# Reading a nanobody interface on tetraacyldisaccharide 4'-kinase

An arginine projects from a helix of the target, tetraacyldisaccharide 4'-kinase from Gammaproteobacteria, beside a strand rich in valines. The binder is a nanobody whose CDR3 loop lies along that strand. All structures here are models, and every outcome is a prediction computed from them rather than a measurement.

Target sequence: MVGNLTAGGNGKTPVVVWLVEQLQQRGIRVGVVSRGYGGKAESYPLLLSADTTTAQAGDEPVLIYQRTDAPVAVSPVRSDAVKAILA

Starting nanobody: DVQLVESGGGLVNPGGSLRLSCAASGRDFGRLDIGWFRQAPGKEREFVVAISSDGGTYDAVSLEGRFTISRDNAKNTVYLQINSLRPEDTAVYYCASVIPIIDLGGEERFEVHYWGQGTLVTVSS

The two are predicted to dock like this:
Amino acid sequence: MVGNLTAGGNGKTPVVVWLVEQLQQRGIRVGVVSRGYGGKAESYPLLLSADTTTAQAGDEPVLIYQRTDAPVAVSPVRSDAVKAILA
Amino acid sequence: DVQLVESGGGLVNPGGSLRLSCAASGRDFGRLDIGWFRQAPGKEREFVVAISSDGGTYDAVSLEGRFTISRDNAKNTVYLQINSLRPEDTAVYYCASVIPIIDLGGEERFEVHYWGQGTLVTVSS
């Protein structure tokens, strides 16, 4: 049984990529944060780089980073991921 | 640190226009992204418009393009032009140093580094 689609919004990667790209086209710097579901990094927060794997950060954050080059950070604690973006 | 000071608020007739200023002190003004927010009586503070250090702009869809932001880096100042003013635009307007953050488990929101003190705009009814 599929419960619901209570996951409203999570995993909506194409919408996020589109939004990041629209902001970038307007010259707006945008950051992306995530809990990193599906991944396990050696430490958090993890600011993604070209070498970051889906095993470390999860599929969605890596895909967004690769598609957009926007700053992306993951952490189980949201404020730590934001802090990594702002540094 | 950066200090932000708003000015230009006041009483205005419906249909009128008003230009708010946000003067920044401190170094690195040219690297700041600046946003305007407002808080109407009895409501929560809401995003209005932002301008990036590179000049890109982003506005709240519900405002129908009546709010135009610009910056003058020589004067360390950001301007908010408000046209076709309506009574519902009555609010305290704040400028802020911001960065937009998209949270994959949630909604886009701006993270604020520094807030200004606010300037009151009253549109008579």

Residues are numbered sequentially along each chain, not by an antibody scheme. The arginine is target R78, and the strand spans target V30 to S34. Every change is in the binder, and each mutant is built on and compared with the baseline, the best design so far.

## 1. I102V

Problem: Binder I102, in CDR3, packs against target L19 and V30, while its backbone hydrogen-bonds to target G31 and V33. What happens with the smaller valine?

Solution: Predicted binding is essentially unchanged, and the baseline stays. V102 loses the packing but keeps the hydrogen bonds, which suggests that backbone pairing matters more here than one methyl group.

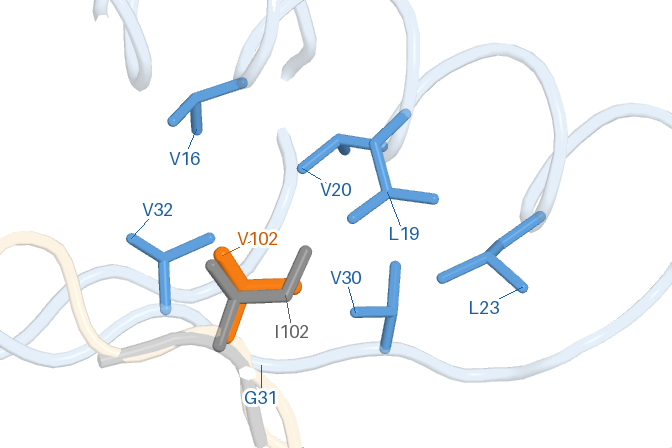
I102V near target L19, V30 and G31, with the old side chain gray, the new one orange and target residues blue. These views use one predicted model apiece and draw its polar contacts as dashes; some don't hold up in repeat predictions, and the text doesn't count them.

## 2. G105L

Problem: G105 in CDR3 only grazes target N10. How does leucine fare there?

Solution: The mutant ranks better and becomes the baseline. L105 merely brushes target K12, but binder I102 gains packing on target V16. Replacing a flexible glycine may steady the loop.

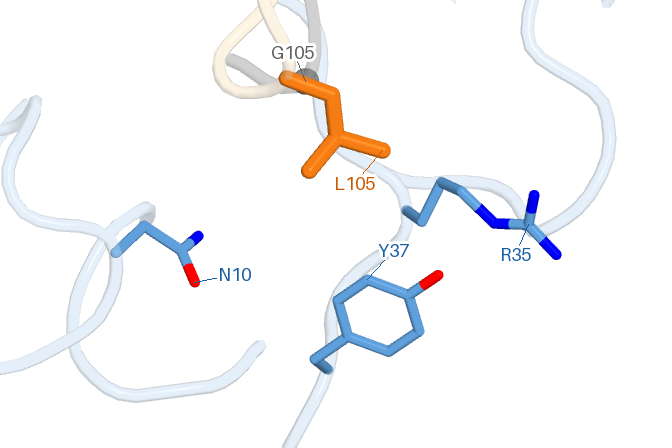
G105L with target N10, R35 and Y37.

## 3. S52F, I102M, R109D, E111D

Problem: S52 in CDR2 contacts target I28. In CDR3, I102 pairs with the strand and packs on target V16, L19, V20 and V30, R109 lies near target R78, and E111 forms a salt bridge with R78 and touches V82. What follows from changing all four?

Solution: Predicted binding is greatly reduced, and the mutant is dropped. It has no reliable modelled pose. The shorter aspartate at 111 might miss R78, but no single change can be blamed.

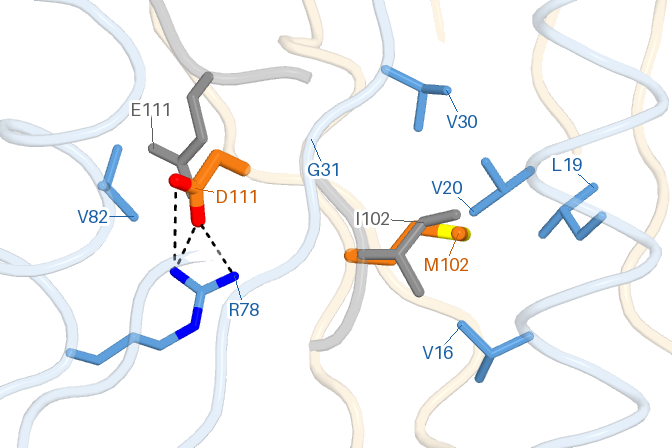
I102M and E111D with target residues including L19, V30, R78 and V82.

## 4. D54L

Problem: D54 in CDR2 makes slight contact with target R26. Is leucine a better neighbour?

Solution: It comes out behind in the prediction, so D54 stays. L54 packs on target G27, while binder I102 loses target V16. These small shifts do not clearly explain the result.

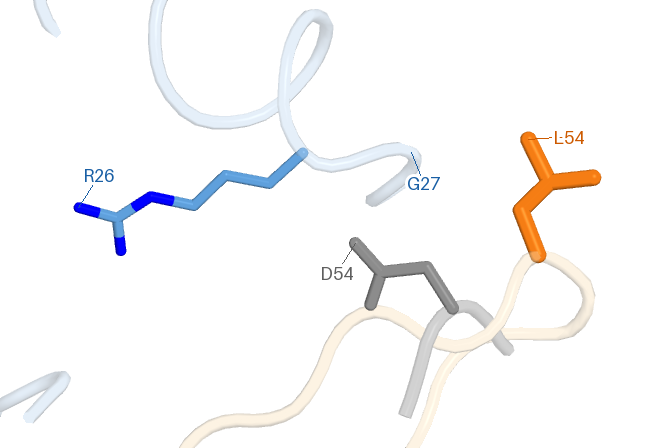
D54L beside target R26 and G27.

## 5. D33Q, Y58T, P100E, L105W

Problem: Binder D33 in CDR1 grazes target I28 and R29, and Y58 in CDR2 packs on and hydrogen-bonds to target R26. In CDR3, P100 contacts target L23 and I28 through V30 and pairs with G31, while L105 brushes target K12. How does this mutant rank?

Solution: Far worse, with no dependable pose, and it is discarded. A glutamate among the nonpolar neighbours of position 100 is a plausible cost, though it is not tested alone.

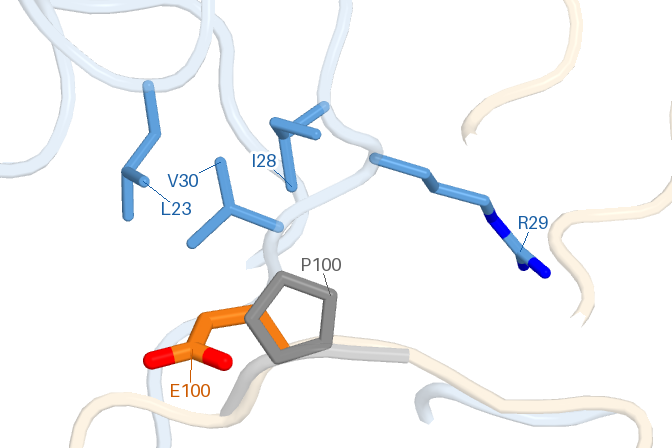
P100E with target L23, I28, R29 and V30.

## 6. R109N

Problem: Binder R109 sits close to target R78, positive charge beside positive charge. What does a neutral asparagine do?

Solution: Predicted binding falls sharply, so R109 remains. The model cannot place the mutant with confidence. Removing a like charge looks helpful on paper, and the contacts do not explain the loss; the arginine may support the loop's shape.

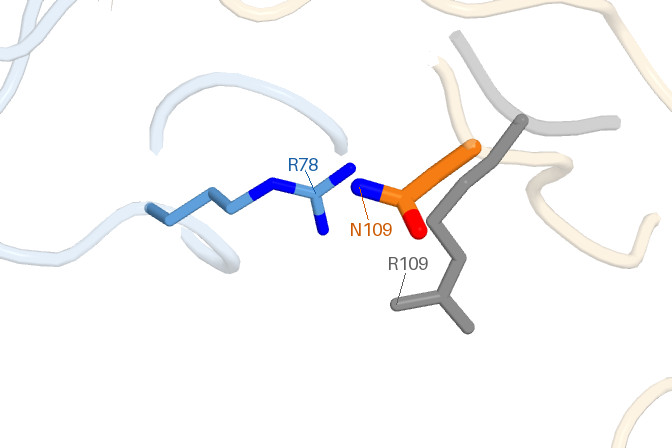
R109N next to target R78.

## 7. I101H

Problem: I101 in CDR3 rests on target G31, V33 and I85. Can histidine take its place?

Solution: The mutant ranks far worse and is set aside. No trustworthy pose emerges. A flat, polar ring probably suits this nonpolar patch between strand and helix much less than isoleucine does.

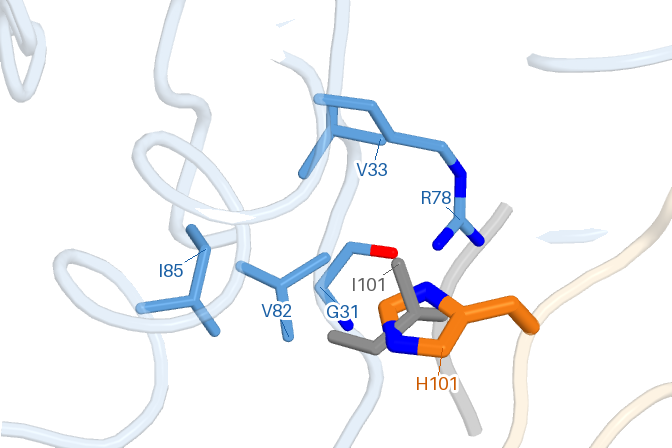
I101H, laid onto the baseline's pose, with target G31, V33, V82 and I85.

## 8. E111R

Problem: Binder E111 forms a salt bridge with target R78 and packs on V82. What if its charge is reversed?

Solution: The mutant comes out far behind in the prediction, and E111 is kept. Its placement on the target is uncertain, but arginine presumably turns an attraction to R78 into repulsion.

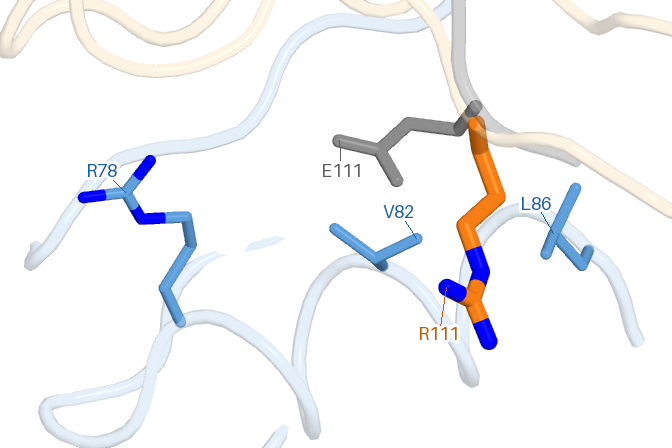
E111R with target R78, V82 and L86.

## 9. P100L

Problem: Binder P100 touches target L23, I28, R29 and V30, with a backbone hydrogen bond to G31. How does leucine compare?

Solution: Predicted binding is greatly improved, making this the baseline. L100 packs on target L23 and I28 and keeps the G31 bond. Binder Y58 gains target L23, although S52 loses target I28 and I102 loses target V16. Leucine probably fits this nonpolar spot well, and unlike proline it has a backbone NH available for strand pairing.

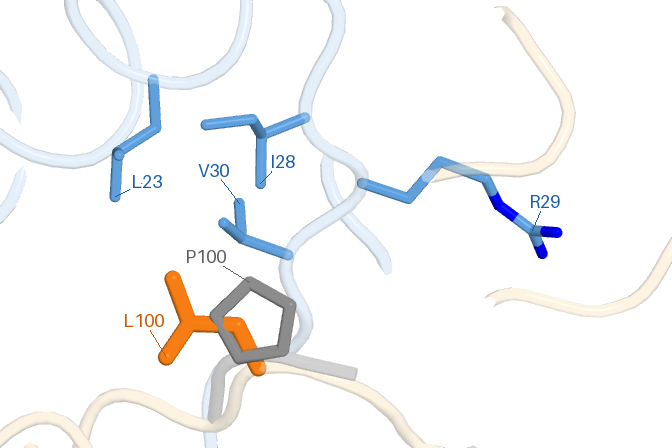
P100L among target L23, I28, R29 and V30.

## 10. G56S, L104M

Problem: G56 in CDR2 skims target R26 and G27, and L104 in CDR3 packs on target S34, E60 and P61. What do serine and methionine bring?

Solution: The mutant ranks better, and both changes carry forward. S56 hydrogen-bonds to the backbone of target R26, while the flexible M104 trades target P61 for I64. Binder D33 gains a bond to the target R29 backbone, and S52 loses one to target G27. Either change could be responsible.

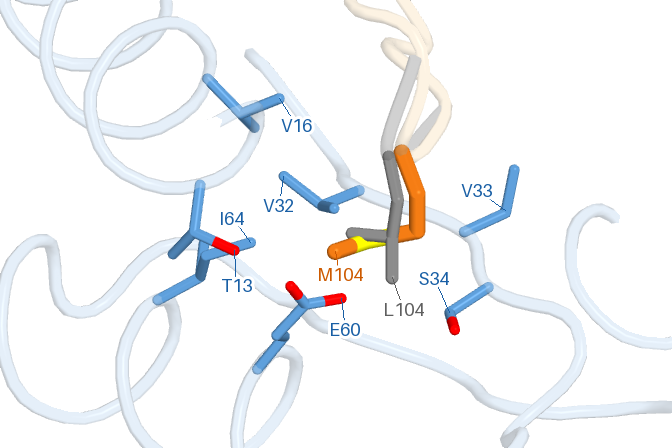
L104M with target residues including S34, E60 and I64.

## 11. D33F, T57A, E108N, E111M

Problem: Binder D33 hydrogen-bonds to the target R29 backbone, and T57 in CDR2 makes a backbone bond to target R26. In CDR3, E108 packs on target L19 and E111 pairs with target R78. How does a less polar set fare?

Solution: Predicted binding is much reduced, so the baseline holds. F33 packs on target I28 and M111 on V82, but A57 has no lasting contact and N108 hardly reaches L19. The lost hydrogen bonds and salt bridge are likely costs, though their shares are unknown.

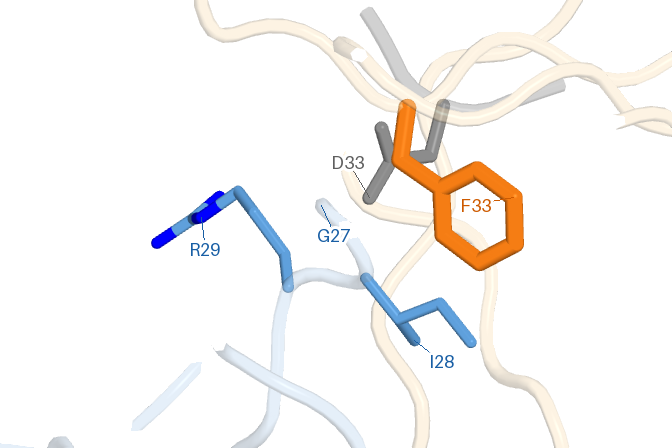
D33F beside target G27, I28 and R29.

## 12. L100T

Problem: Binder L100 packs on target L23, and its backbone now bonds to both R29 and G31. What is the effect of threonine?

Solution: The mutant ranks worse, and leucine stays. T100 keeps the backbone bonds but loses L23, suggesting that this position benefits from nonpolar reach as well as strand pairing.

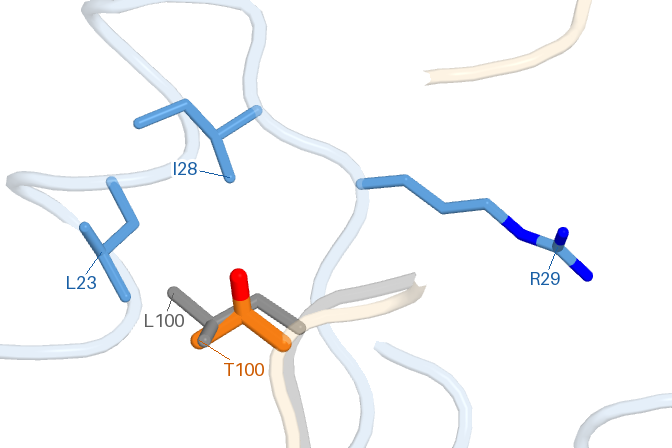
L100T with target L23, I28 and R29.

## 13. D54L, G55D, I99V, H113E

Problem: In CDR2, D54 grazes target R26 and G27, and G55 has no stable contact. In CDR3, I99 packs on target R29 and V30, and H113 packs on target L86 and bonds to its backbone. What is the combined result?

Solution: The mutant comes out ahead in the prediction and becomes the baseline. E113 forms a salt bridge with target R29, V99 adds target L86, and L54 packs on target R26 and G27. D55 makes no steady contact. The salt bridge is an appealing but untested explanation. D54L ranks worse alone in mutant 4, so its companions or the altered baseline may account for the difference.

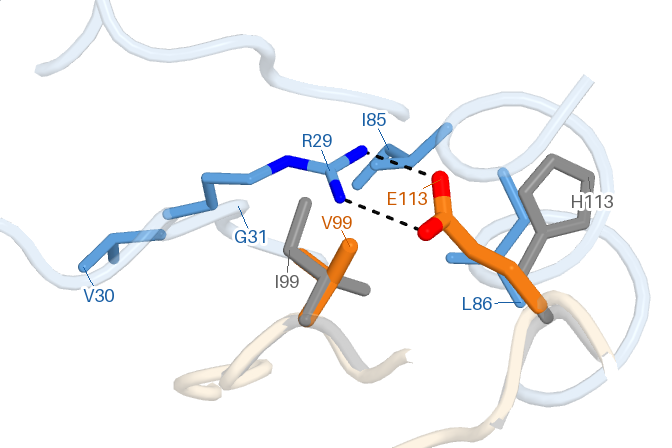
I99V and H113E with target R29, V30, I85 and L86.

## 14. L32M, S56H, Y58H, G106L

Problem: Binder L32 in CDR1 grazes target R29. S56 and Y58 hydrogen-bond to target R26, and Y58 also packs on L23, R26 and I28. G106 in CDR3 skims target V16 and L19. Where does this mutant land?

Solution: Predicted binding is about level, and the changes are not kept. M32 and H58 lack steady contacts, H56 packs on target R26, and L106 packs on target V15 and V16. New packing may offset the losses.

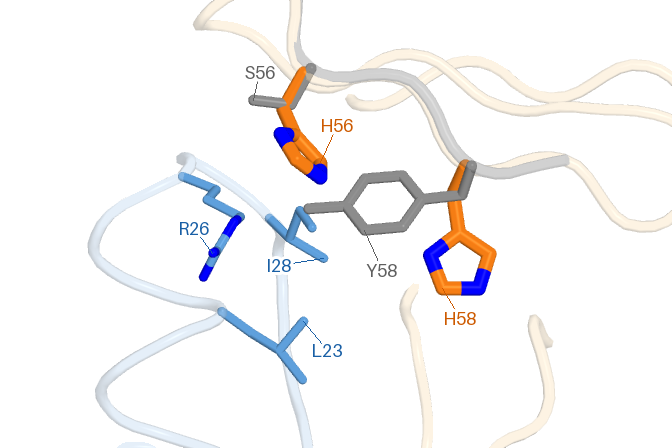
Y58H and S56H near target L23, R26 and I28.

## 15. E107R

Problem: E107 in CDR3 has no persistent contact with the target. Does its charge matter?

Solution: The ranking hardly moves, and the baseline stands. R107 also stays clear of the target, which probably explains why this reversal is tolerated when E111R is not.

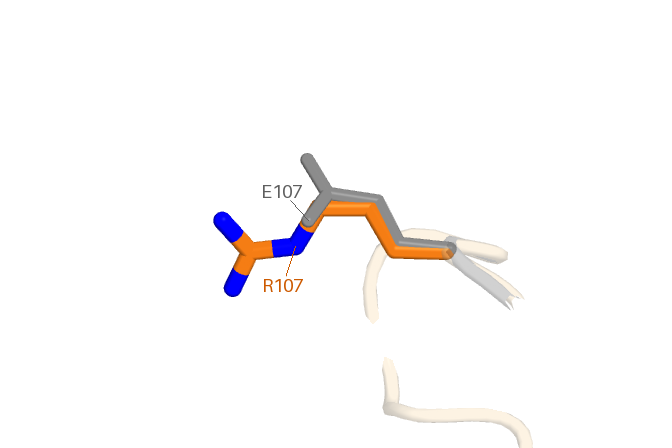
E107R, with no target residue close enough to draw.

## 16. L54W, G106V, E108D, R109N

Problem: Binder L54 packs on target R26 and G27, G106 skims target V16 and L19, E108 rests on L19, and R109 neighbours target R78. What happens when all four change?

Solution: The mutant ranks far worse and is dropped. W54 adds target Q25, V106 and D108 make only glancing contacts, and N109 hydrogen-bonds to target R78. Binder Y58 loses its bond to target R26, and L100 loses target I28. The cause is not isolated, but R109N also ranks far worse alone.

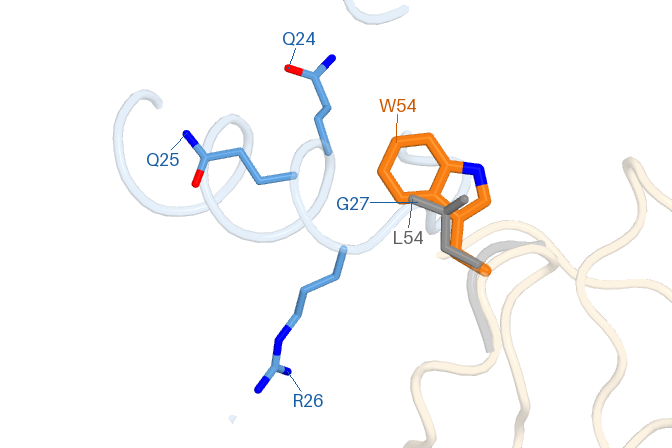
L54W with target Q24, Q25, R26 and G27.

## 17. V112S

Problem: V112 in CDR3 only brushes target L86. What does serine do there?

Solution: Predicted binding is reduced, so valine stays. S112 likewise brushes L86, but binder E113 loses its salt bridge to target R29 and Y58 its bond to target R26. Valine may help hold the loop in position.

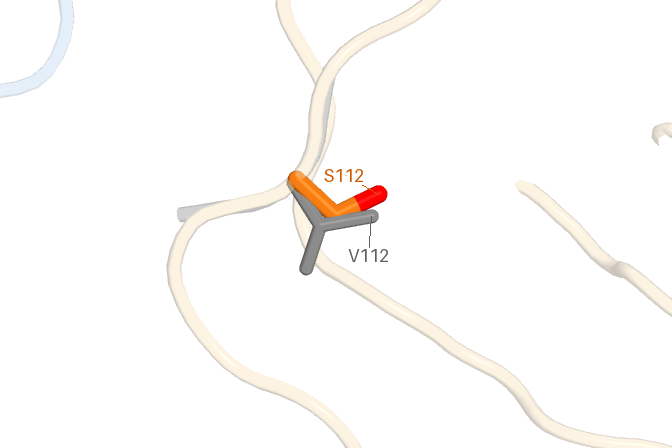
V112S, with no target residue near enough to show.

## 18. D33R, Y58I, M104T, E108R

Problem: Binder D33 packs on target I28 and R29 and bonds to the R29 backbone, Y58 engages target L23, R26 and I28, M104 contacts target S34, E60 and I64, and E108 touches target L19. How does this set compare?

Solution: It comes out far behind in the prediction and is not kept. R33 still touches target R29 but loses the bond, and I58 retains only target I28. T104 packs only on target E60, adding a backbone bond to V33, while R108 stays on target L19. Thinner packing and a positive charge beside R29 may both contribute.

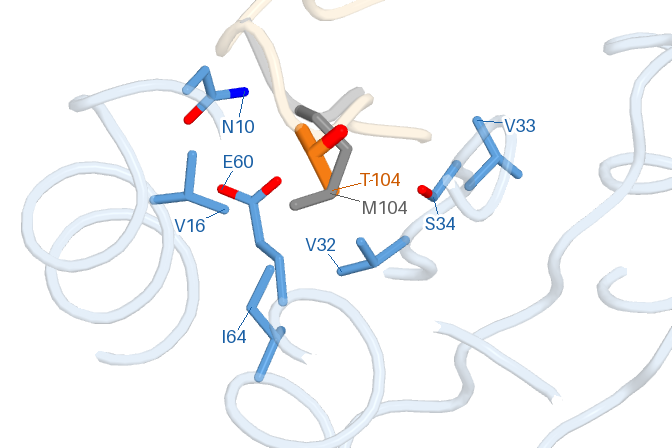
M104T with target residues including V33, S34, E60 and I64.

## What this target wants from a binder

The best design is mutant 13, which carries D54L, G55D, G56S, I99V, P100L, L104M, G105L and H113E. It ranks far better than the start, and its modelled interface is confident.

Final nanobody: DVQLVESGGGLVNPGGSLRLSCAASGRDFGRLDIGWFRQAPGKEREFVVAISSLDSTYDAVSLEGRFTISRDNAKNTVYLQINSLRPEDTAVYYCASVVLIIDMLGEERFEVEYWGQGTLVTVSS

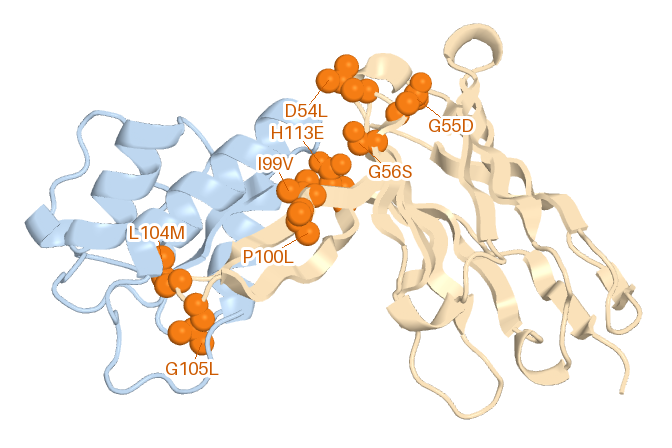
The final complex, with the target pale blue, the binder pale orange and side chains that differ from the start as orange spheres.

The predictions favor a CDR3 that pairs its backbone with target R29, G31 and V33 and covers the surrounding surface with aliphatic side chains. Leucine is favored at binder 100, against target L23 and I28, and isoleucine at 101, against target V33 and I85. Position 102 accepts isoleucine or valine, and leucine outranks glycine at 105.

Around this core, they favor glutamate at binder 111, facing target R78. Binder E113, D33, S56 and Y58 engage target R29 or R26, and M104 reaches target I64, although none of these is tested alone.

The predictions argue against polar replacements at binder 100, 101 or 112, a positive charge at 111, and exchanging R109 for asparagine just because it lies near another arginine.